The target is the anti-sigma F factor antagonist from Eubacteriales: MKFELARSGNLLIVQVAGELDHHFADEIRMRIDAEIMKPPVRNILFDFNRLSFMDSSGIGMIMGRYKKIKALGGKAWIICNNPNATRILEMSGVFKFIEKCRDVHDAV

The starting antibody Fv, numbered sequentially along its heavy (H:) and light (L:) chains, is: VH: EVQLVQSGAEVKKPGSSVKVSCKASGYTFTDYWMHWVRQAPGQGLEWIGEIHPGTGVTNYNQKFKDRATLTVDKSTSTAYMELSSLRSEDTAVYYCAREKDTDDGEWPFDIWGQGTLVTVSS VL: DIQMTQSPSSVSASVGDRVTITCKASQGIFNFVAWYQQKPGKSPKLLIYAANNRMSGVPSRFSDSGSGTDFTLTISSLQPEDFATYFCQQILLPHSTFGGGTKVEIK

Predicted starting complex, target first:
């Protein structure tokens, strides 16, 4: 289980590898929220290309961070080429609010 | 104590507008999303929209987006909902409600105003 | 939007009865449901959200269960103060929707 945070201007990039469950979600939530409180972060991108599994805790973490970014007037993106994770995100309705993209260059 | 106190009941004619106020106290007004929900007599709850008082960002139920306007006055910790082009089917109790601060993006409403009856009749 | 279909629309019950109220979502919402109690002339009161996160002051006789599309609020032993209307709410997505309500009445 690994995750990394990176910044590109006002974009916070969150890379997750392995399983995103309730235990891991607490740690990543705390790290992301600390970064969102620091200017100039205004946008977020979740890179889930190496994500193997996600449960409801992962969905809650994503949507909670979406709501924080939305409150700043920003946008959220997800990179997800894994079929199983993509299906979960599609069926939950997340892509109605968070834009799916192919790589970091599609996020502005 | 956390409270949401709404303006009093209103009687309106069709075609007019109404503006309901919701004054918050006991918490940091700008930190919590504020929602508006209505309940027609003997009916269920219908979500109108939400506003973030810190930034003014809004989101509306598509049914209301052309007639509803949500605003805030940060200096008085007061949220407003304006509904225009009123019709008889807009007769309802209108509530403001605070979104619970949760870590996981779960959005229940933990504090509600007392409600404001708006009656639309000729 | 996610539609929430609540049943029954009303139930007649006696003090001490177990009451079960169901709510069905039009799509999977995991466990992201909230339940409210509304007494006549009052605003709704949040009881429980997202798999038994019971609000402070809410008695332990209130519980929820379910995941996916089918959800249940249970009152294990109905008390006189529990006669009210109950609503479910989907809380997964920002465009909130509510069930139609279930009125719990004295038999």
């Amino acid at each position: 289980m690994k995750f990394e945070l990176a910044r590109s201007g006002n974009l916070l990039i969150v890379q997750v590898a392995g399983e995103l469950d309730h235990h891991f979600a607490d740690e990543i939530r705390m790290r992301i929220d600390a970064e969102i409180m620091k200017p100039p972060v205004r946008n977020i991108l979740f890179d889930f290309n190496r994500l193997s599994f996600m449960d409801s805790s992962g969905i809650g973490m994503i949507m909670g961070r979406y709501k924080k970014i939305k409150a700043l007037g920003g946008k959220a993106w997800i990179i997800c080429n894994n079929p199983n994770a993509t299906r979960i995100l599609e069926m939950s309705g997340v892509f109605k609010f968070i834009e799916k993209c192919r790589d970091v260059h599609d996020a502005v | 104590e956390v409270q949401l106190v709404q303006s009093g009941a209103e009687v309106k004619k069709p075609g007019s507008s109404v503006k309901v106020s919701c004054k918050a106290s006991g918490y940091t007004f700008t930190d919590y999303w504020m929602h508006w929900v209505r309940q027609a007599p003997g009916q269920g709850l219908e979500w109108i929209g939400e506003i973030h008082p810190g930034t003014g960002v809004t989101n509306y139920n598509q049914k209301f987006k052309d007639r509803a306007t949500l605003t805030v006055d940060k200096s008085t910790s007061t949220a407003y909902m304006e509904l225009s082009s009123l019709r008889s089917e807009d007769t309802a109790v209108y509530y403001c409600a605070r979104e619970k601060d949760t870590d996981d993006g779960e959005w229940p409403f933990d504090i509600w105003g007392q409600g404001t009856l708006v009656t639309v009749s000729s | 939007d996610i539609q929430m279909t609540q049943s029954p629309s009303s139930v007649s019950a006696s003090v001490g009865d177990r009451v079960t109220i169901t709510c069905k979502a039009s799509q999977g919402i995991f466990n992201f449901v909230a339940w409210y109690q509304q007494k006549p002339g009052k605003s709704p009161k949040l009881l429980i959200y997202a798999a038994n996160n019971r609000m402070s002051g809410v008695p332990s006789r209130f519980s929820d269960s379910g995941s996916g599309t089918d959800f249940t609020l249970t009152i294990s032993s109905l008390q006189p103060e529990d006669f009210a209307t109950y609503f479910c709410q989907q809380i997964l997505l920002p465009h909130s929707t509510f069930g139609g309500g279930t009125k719990v009445e004295i038999k």

All structures and binding effects here are computed, not measured.

Status of L:L92V: predicted affinity falls far below that of the starting design, which remains the running best. In CDR-L3, L:Leu92 rests against the target's Ser92. Valine is shorter and branches nearer the backbone, so it may fit this spot poorly. The variant has no reliable bound structure, however, so its contacts cannot confirm that.

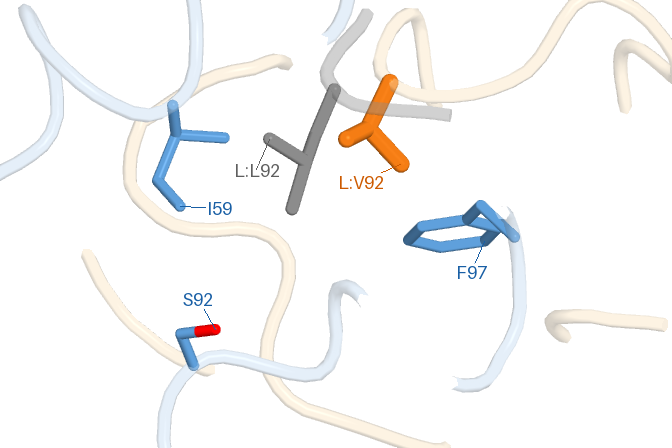
L:L92V is shown with the old side chain in gray, the new one in orange, and the target's Ile59, Ser92 and Phe97 in blue. Here and below, any dashes link polar atoms that lie close in one sampled model; a bond that most other predictions lack is treated as absent in the text.

I'd call the combination of H:W33D, H:D103Y, L:Q27H and L:N31T a loser for predicted binding. In CDR-H1, H:Trp33 spreads across the target's Lys67, Lys70 and Ala71, whereas aspartate offers only a salt bridge to Lys67. In CDR-H3, H:Tyr103 keeps the backbone hydrogen bond to target Arg65 but loses contact with Arg29. In CDR-L1, L:His27 gives up hydrogen bonds to the target backbone at Met91 and Ser92, and L:Thr31 loses a faint touch on Ser56. Any of these losses could contribute.

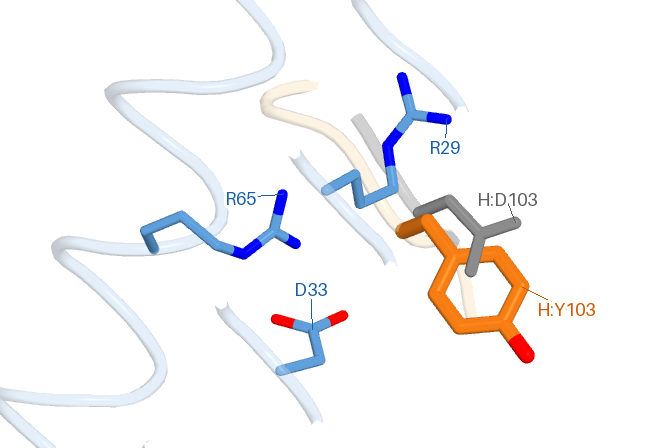
H:D103Y is shown beside the target's Arg29, Asp33 and Arg65.

Consider H:D104E with L:F32M, L:L92I and L:L93D, a set expected to worsen binding greatly. In the running best, H:Asp104 of CDR-H3 pairs with target Arg29, while L:Phe32 of CDR-L1 covers target Ser56 and Gly60. The two CDR-L3 leucines lie along the target's Ser92, Gly93 and Phe97. A carboxylate beside that phenylalanine could be costly, but with four changes and no dependable complex, the cause stays open.

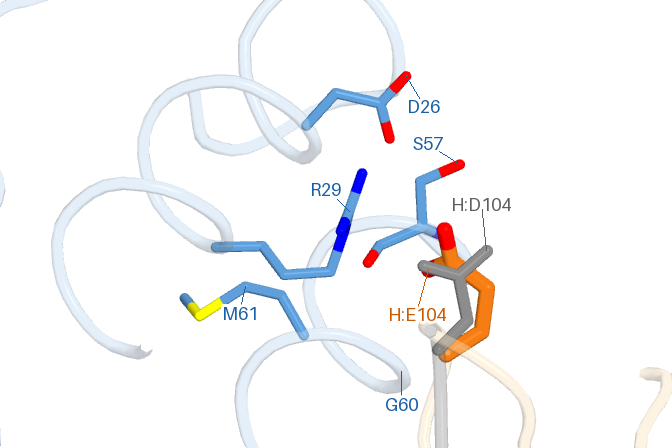
H:D104E is shown among the target's Asp26, Arg29, Ser57, Gly60 and Met61.

After H:D104N alone, the modelled interface is plausibly more stable, and this variant becomes the running best. H:Asp104 forms a salt bridge with target Arg29 and touches Gly60, but it also sits near the negative Asp26. Neutral asparagine holds Arg29 through a hydrogen bond instead. In this setting, relief from repulsion may be worth more than the salt bridge.

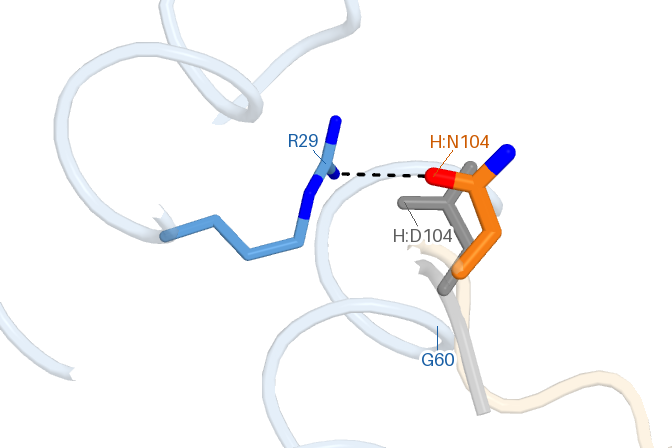
H:D104N is shown with the target's Arg29 and Gly60.

All told, the L:L93I variant is predicted to bind more weakly than the running best. Leucine at this CDR-L3 position meets the target's Gly93 and Phe97, while isoleucine keeps only Phe97. Neighbouring L:Pro94 also loses contact with target Met63. Since the two side chains are similarly hydrophobic isomers, shape is the likely difference.

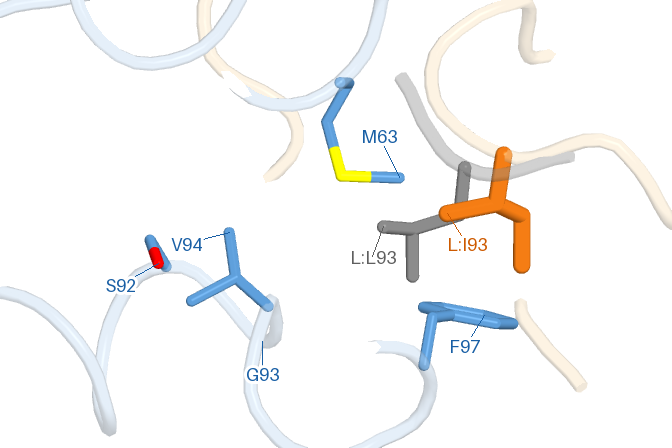
L:L93I is shown near the target's Met63, Gly93 and Phe97.

Status of L:Q27Y: computed affinity is greatly diminished versus the running best. The CDR-L1 glutamine hydrogen-bonds to the backbone of target Met91 and Ser92, whereas tyrosine simply leans on Met91. New contacts from L:Leu92 to target Ile59 and from L:Leu93 to target Met63 do not compensate. Exposed backbone apparently needs a well-placed polar partner here more than extra packing.

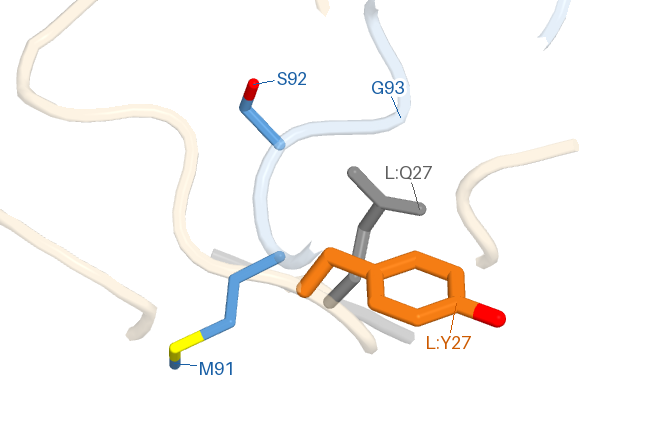
L:Q27Y is shown beside the target's Met91, Ser92 and Gly93.

I'd call L:Q27W with L:F30R a heavy loser for predicted binding. These CDR-L1 changes remove both the amide that bonds to the target backbone and the ring that lies on target Ser56 and Ile59. Tryptophan may be too bulky, and charged arginine may suit Ile59 poorly, but no trustworthy bound arrangement emerges to check either idea.

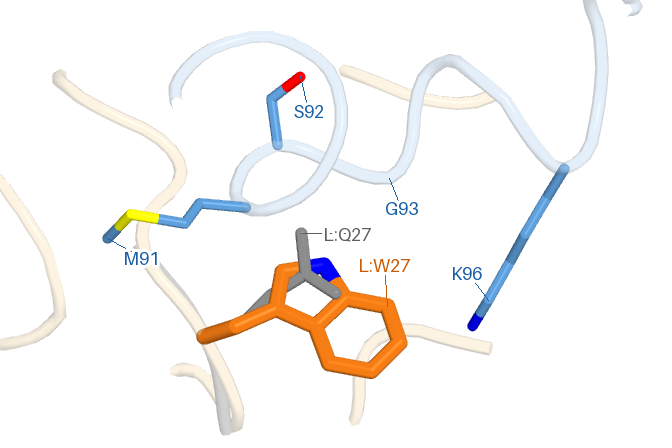
L:Q27W, overlaid on the earlier design's pose, is shown with the target's Met91, Ser92, Gly93 and Lys96.

Consider H:E99Y with H:N104F, a CDR-H3 pair predicted to worsen binding sharply. H:Glu99 makes a salt bridge with target Lys67, and tyrosine finds no lasting contact in its place. H:Phe104 trades the hydrogen bond to target Arg29 for packing against Asp26 and Gly60. Both changes take a polar partner from a positive side chain, which probably explains the loss, though their shares cannot be separated.

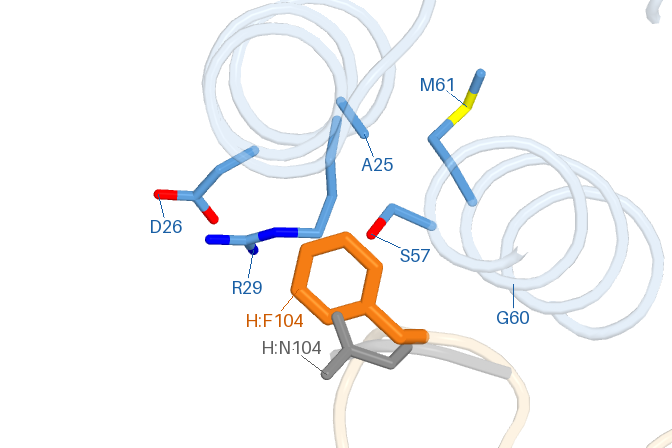
H:N104F is shown among the target's Asp26, Arg29, Gly60 and Met61.

After H:E99R, the interface is predicted to be far less stable. This change reverses the charge of the CDR-H3 residue paired with target Lys67, and the variant cannot be placed on the target with confidence. The natural inference is that an attraction has become a repulsion.

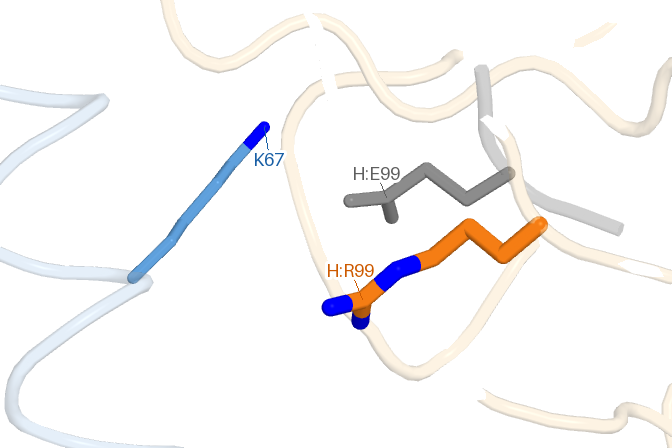
H:E99R is shown with the target's Lys67.

All told, the H:H52Y variant is expected to bind more strongly, and it becomes the running best, with H:D104N still in place. Histidine and tyrosine at this CDR-H2 position both sit against target Ala71, so the contacts do not explain the gain. The larger ring may cover the alanine's methyl group more fully.

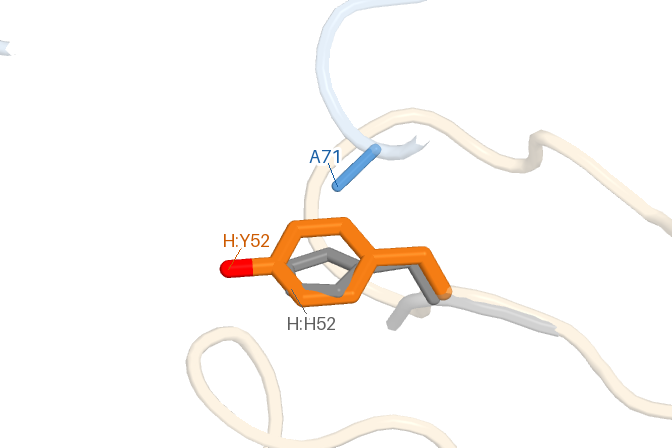
H:H52Y is shown beside the target's Ala71.

Status of H:V57E with L:H95E: predicted affinity improves over the running best, and both changes carry forward. In CDR-H2, H:Val57 rests against target Lys70, while glutamate forms a salt bridge with it and also reaches Gly73. In CDR-L3, L:Glu95 settles against target Phe97, which histidine only grazes. L:Leu92 picks up contact with target Ser92, but framework residue L:Asp1 loses its salt bridge to target Lys96. Added negative charge may suit this lysine-rich face, although neither change can take the credit alone.

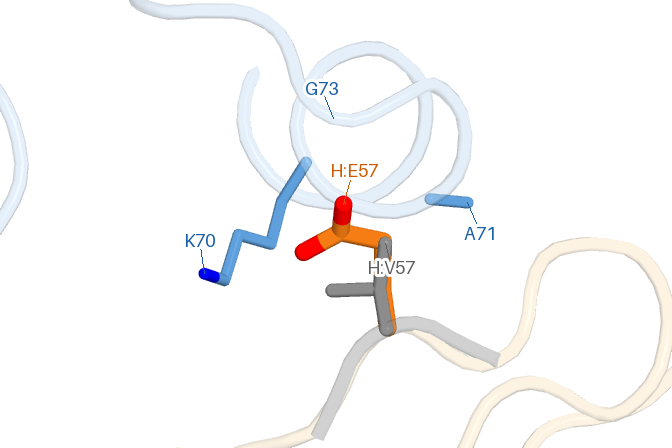
H:V57E is shown with the target's Lys70, Ala71 and Gly73.

I'd call H:E99D with L:L93Y a loser for computed binding. The shorter CDR-H3 acid still pairs with target Lys67, but H:Glu50 no longer does. In CDR-L3, tyrosine keeps leucine's contacts, adds target Met63 and hydrogen-bonds to the Ser92 backbone. Meanwhile L:Gln27 leaves the target backbone for Lys96, and H:Asp103 comes near the like-charged target Asp33. The local gains seem to be outweighed by disturbance elsewhere.

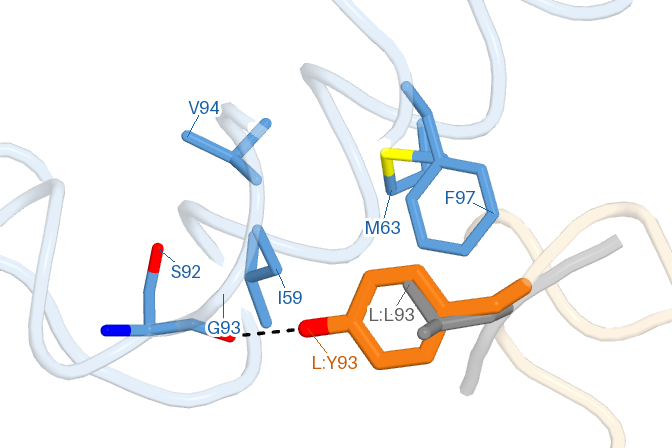
L:L93Y is shown among the target's Met63, Ser92, Gly93 and Phe97.

Consider L:N31H, which is predicted to leave binding about the same and is not carried forward. Asparagine at this CDR-L1 position makes no persistent contact, and histidine only brushes target Ser56. The salt bridge from L:Asp1 to target Lys96 returns without evident net benefit. The position appears to be peripheral.

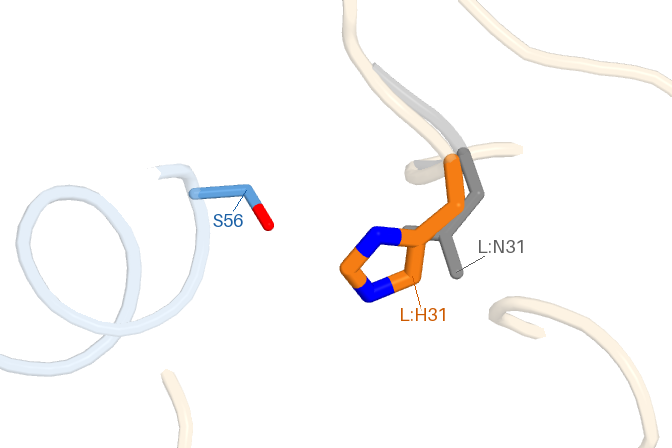
L:N31H is shown near the target's Ser56.

After L:F32E, the modelled interface is plausibly less stable, so the running best stands. The CDR-L1 phenylalanine lies on target Gly60, whereas glutamate merely skims Ser56. H:Asp103 also loses a salt bridge it has in the running best to target Arg29, while L:Leu92 shifts from target Ser92 to Ile59 and L:Asp1 regains Lys96. Glycine leaves a flat patch on a helix, which a ring probably covers better than a flexible acid.

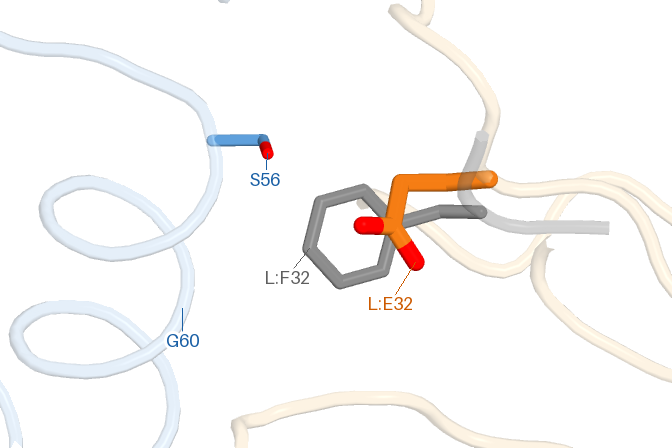
L:F32E is shown beside the target's Ser56 and Gly60.

All told, the variant combining H:E57V, H:N104D, H:W107Q and H:P108L is predicted to bind more strongly and becomes the running best. H:Val57 returns to simple packing on target Lys70. H:Asp104 replaces an asparagine whose contacts are by now faint, pairing with target Arg29, touching Gly60 and forming a backbone-to-backbone hydrogen bond with Gly64. H:Asp103 gives up its own bridge to Arg29, and L:Asp1 recovers target Lys96.

Further along CDR-H3, H:Trp107 lies against target Met63 and Lys67, but glutamine only grazes Lys67. Neither H:Pro108 nor H:Leu108 makes steady contact. Since asparagine beats aspartate as a single change at H:104, the altered loop may seat aspartate better, but no variant isolates that effect.

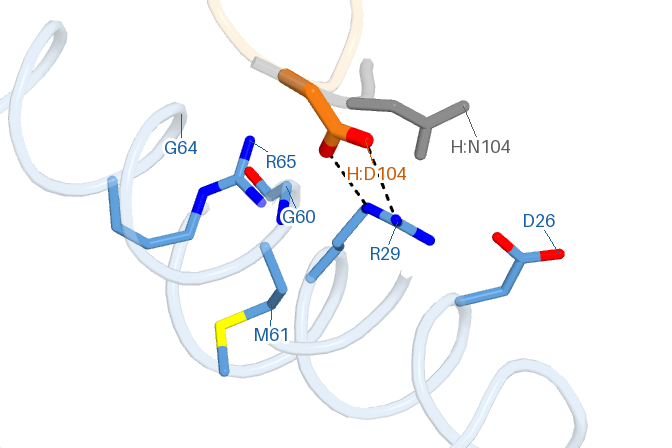
H:N104D is shown among the target's Asp26, Arg29, Gly60 and Gly64.

This last variant is the overall best, with a confidently modelled interface and far better predicted binding than the start. It differs from the start by H:H52Y, H:W107Q, H:P108L and L:H95E: VH: EVQLVQSGAEVKKPGSSVKVSCKASGYTFTDYWMHWVRQAPGQGLEWIGEIYPGTGVTNYNQKFKDRATLTVDKSTSTAYMELSSLRSEDTAVYYCAREKDTDDGEQLFDIWGQGTLVTVSS VL: DIQMTQSPSSVSASVGDRVTITCKASQGIFNFVAWYQQKPGKSPKLLIYAANNRMSGVPSRFSDSGSGTDFTLTISSLQPEDFATYFCQQILLPESTFGGGTKVEIK

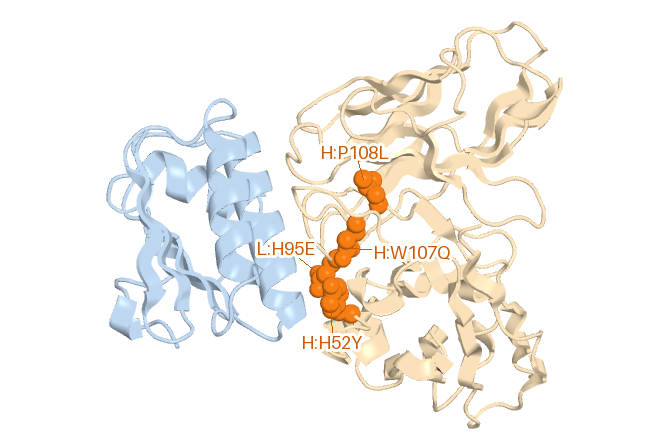
The whole final complex is shown with the target in pale blue, the binder in pale orange, and side chains that differ from the start as orange spheres.

Against this target, the predictions favor acids and aromatic rings around the helix bearing Lys67, Lys70 and Ala71. H:Glu50 and H:Glu99 pair with Lys67, while H:Trp33 and H:Tyr52 supply packing. Target Arg29 is best met by a short polar residue at H:104, with the choice of asparagine or aspartate apparently depending on the surrounding loop.

On the light chain, they favor the amide of L:Gln27 against the target backbone at Met91 and Ser92, phenylalanines at L:30 and L:32 near target Ser56 to Gly60, and leucines at L:92 and L:93. L:Pro94 joins L:Leu93 against target Phe97, and the acids L:Asp1 and L:Glu95 meet target Lys96.

They disfavor positive charge at H:99, aromatic replacements for L:Gln27, an acid at L:32, and beta-branched substitutes for the two leucines, however conservative those look.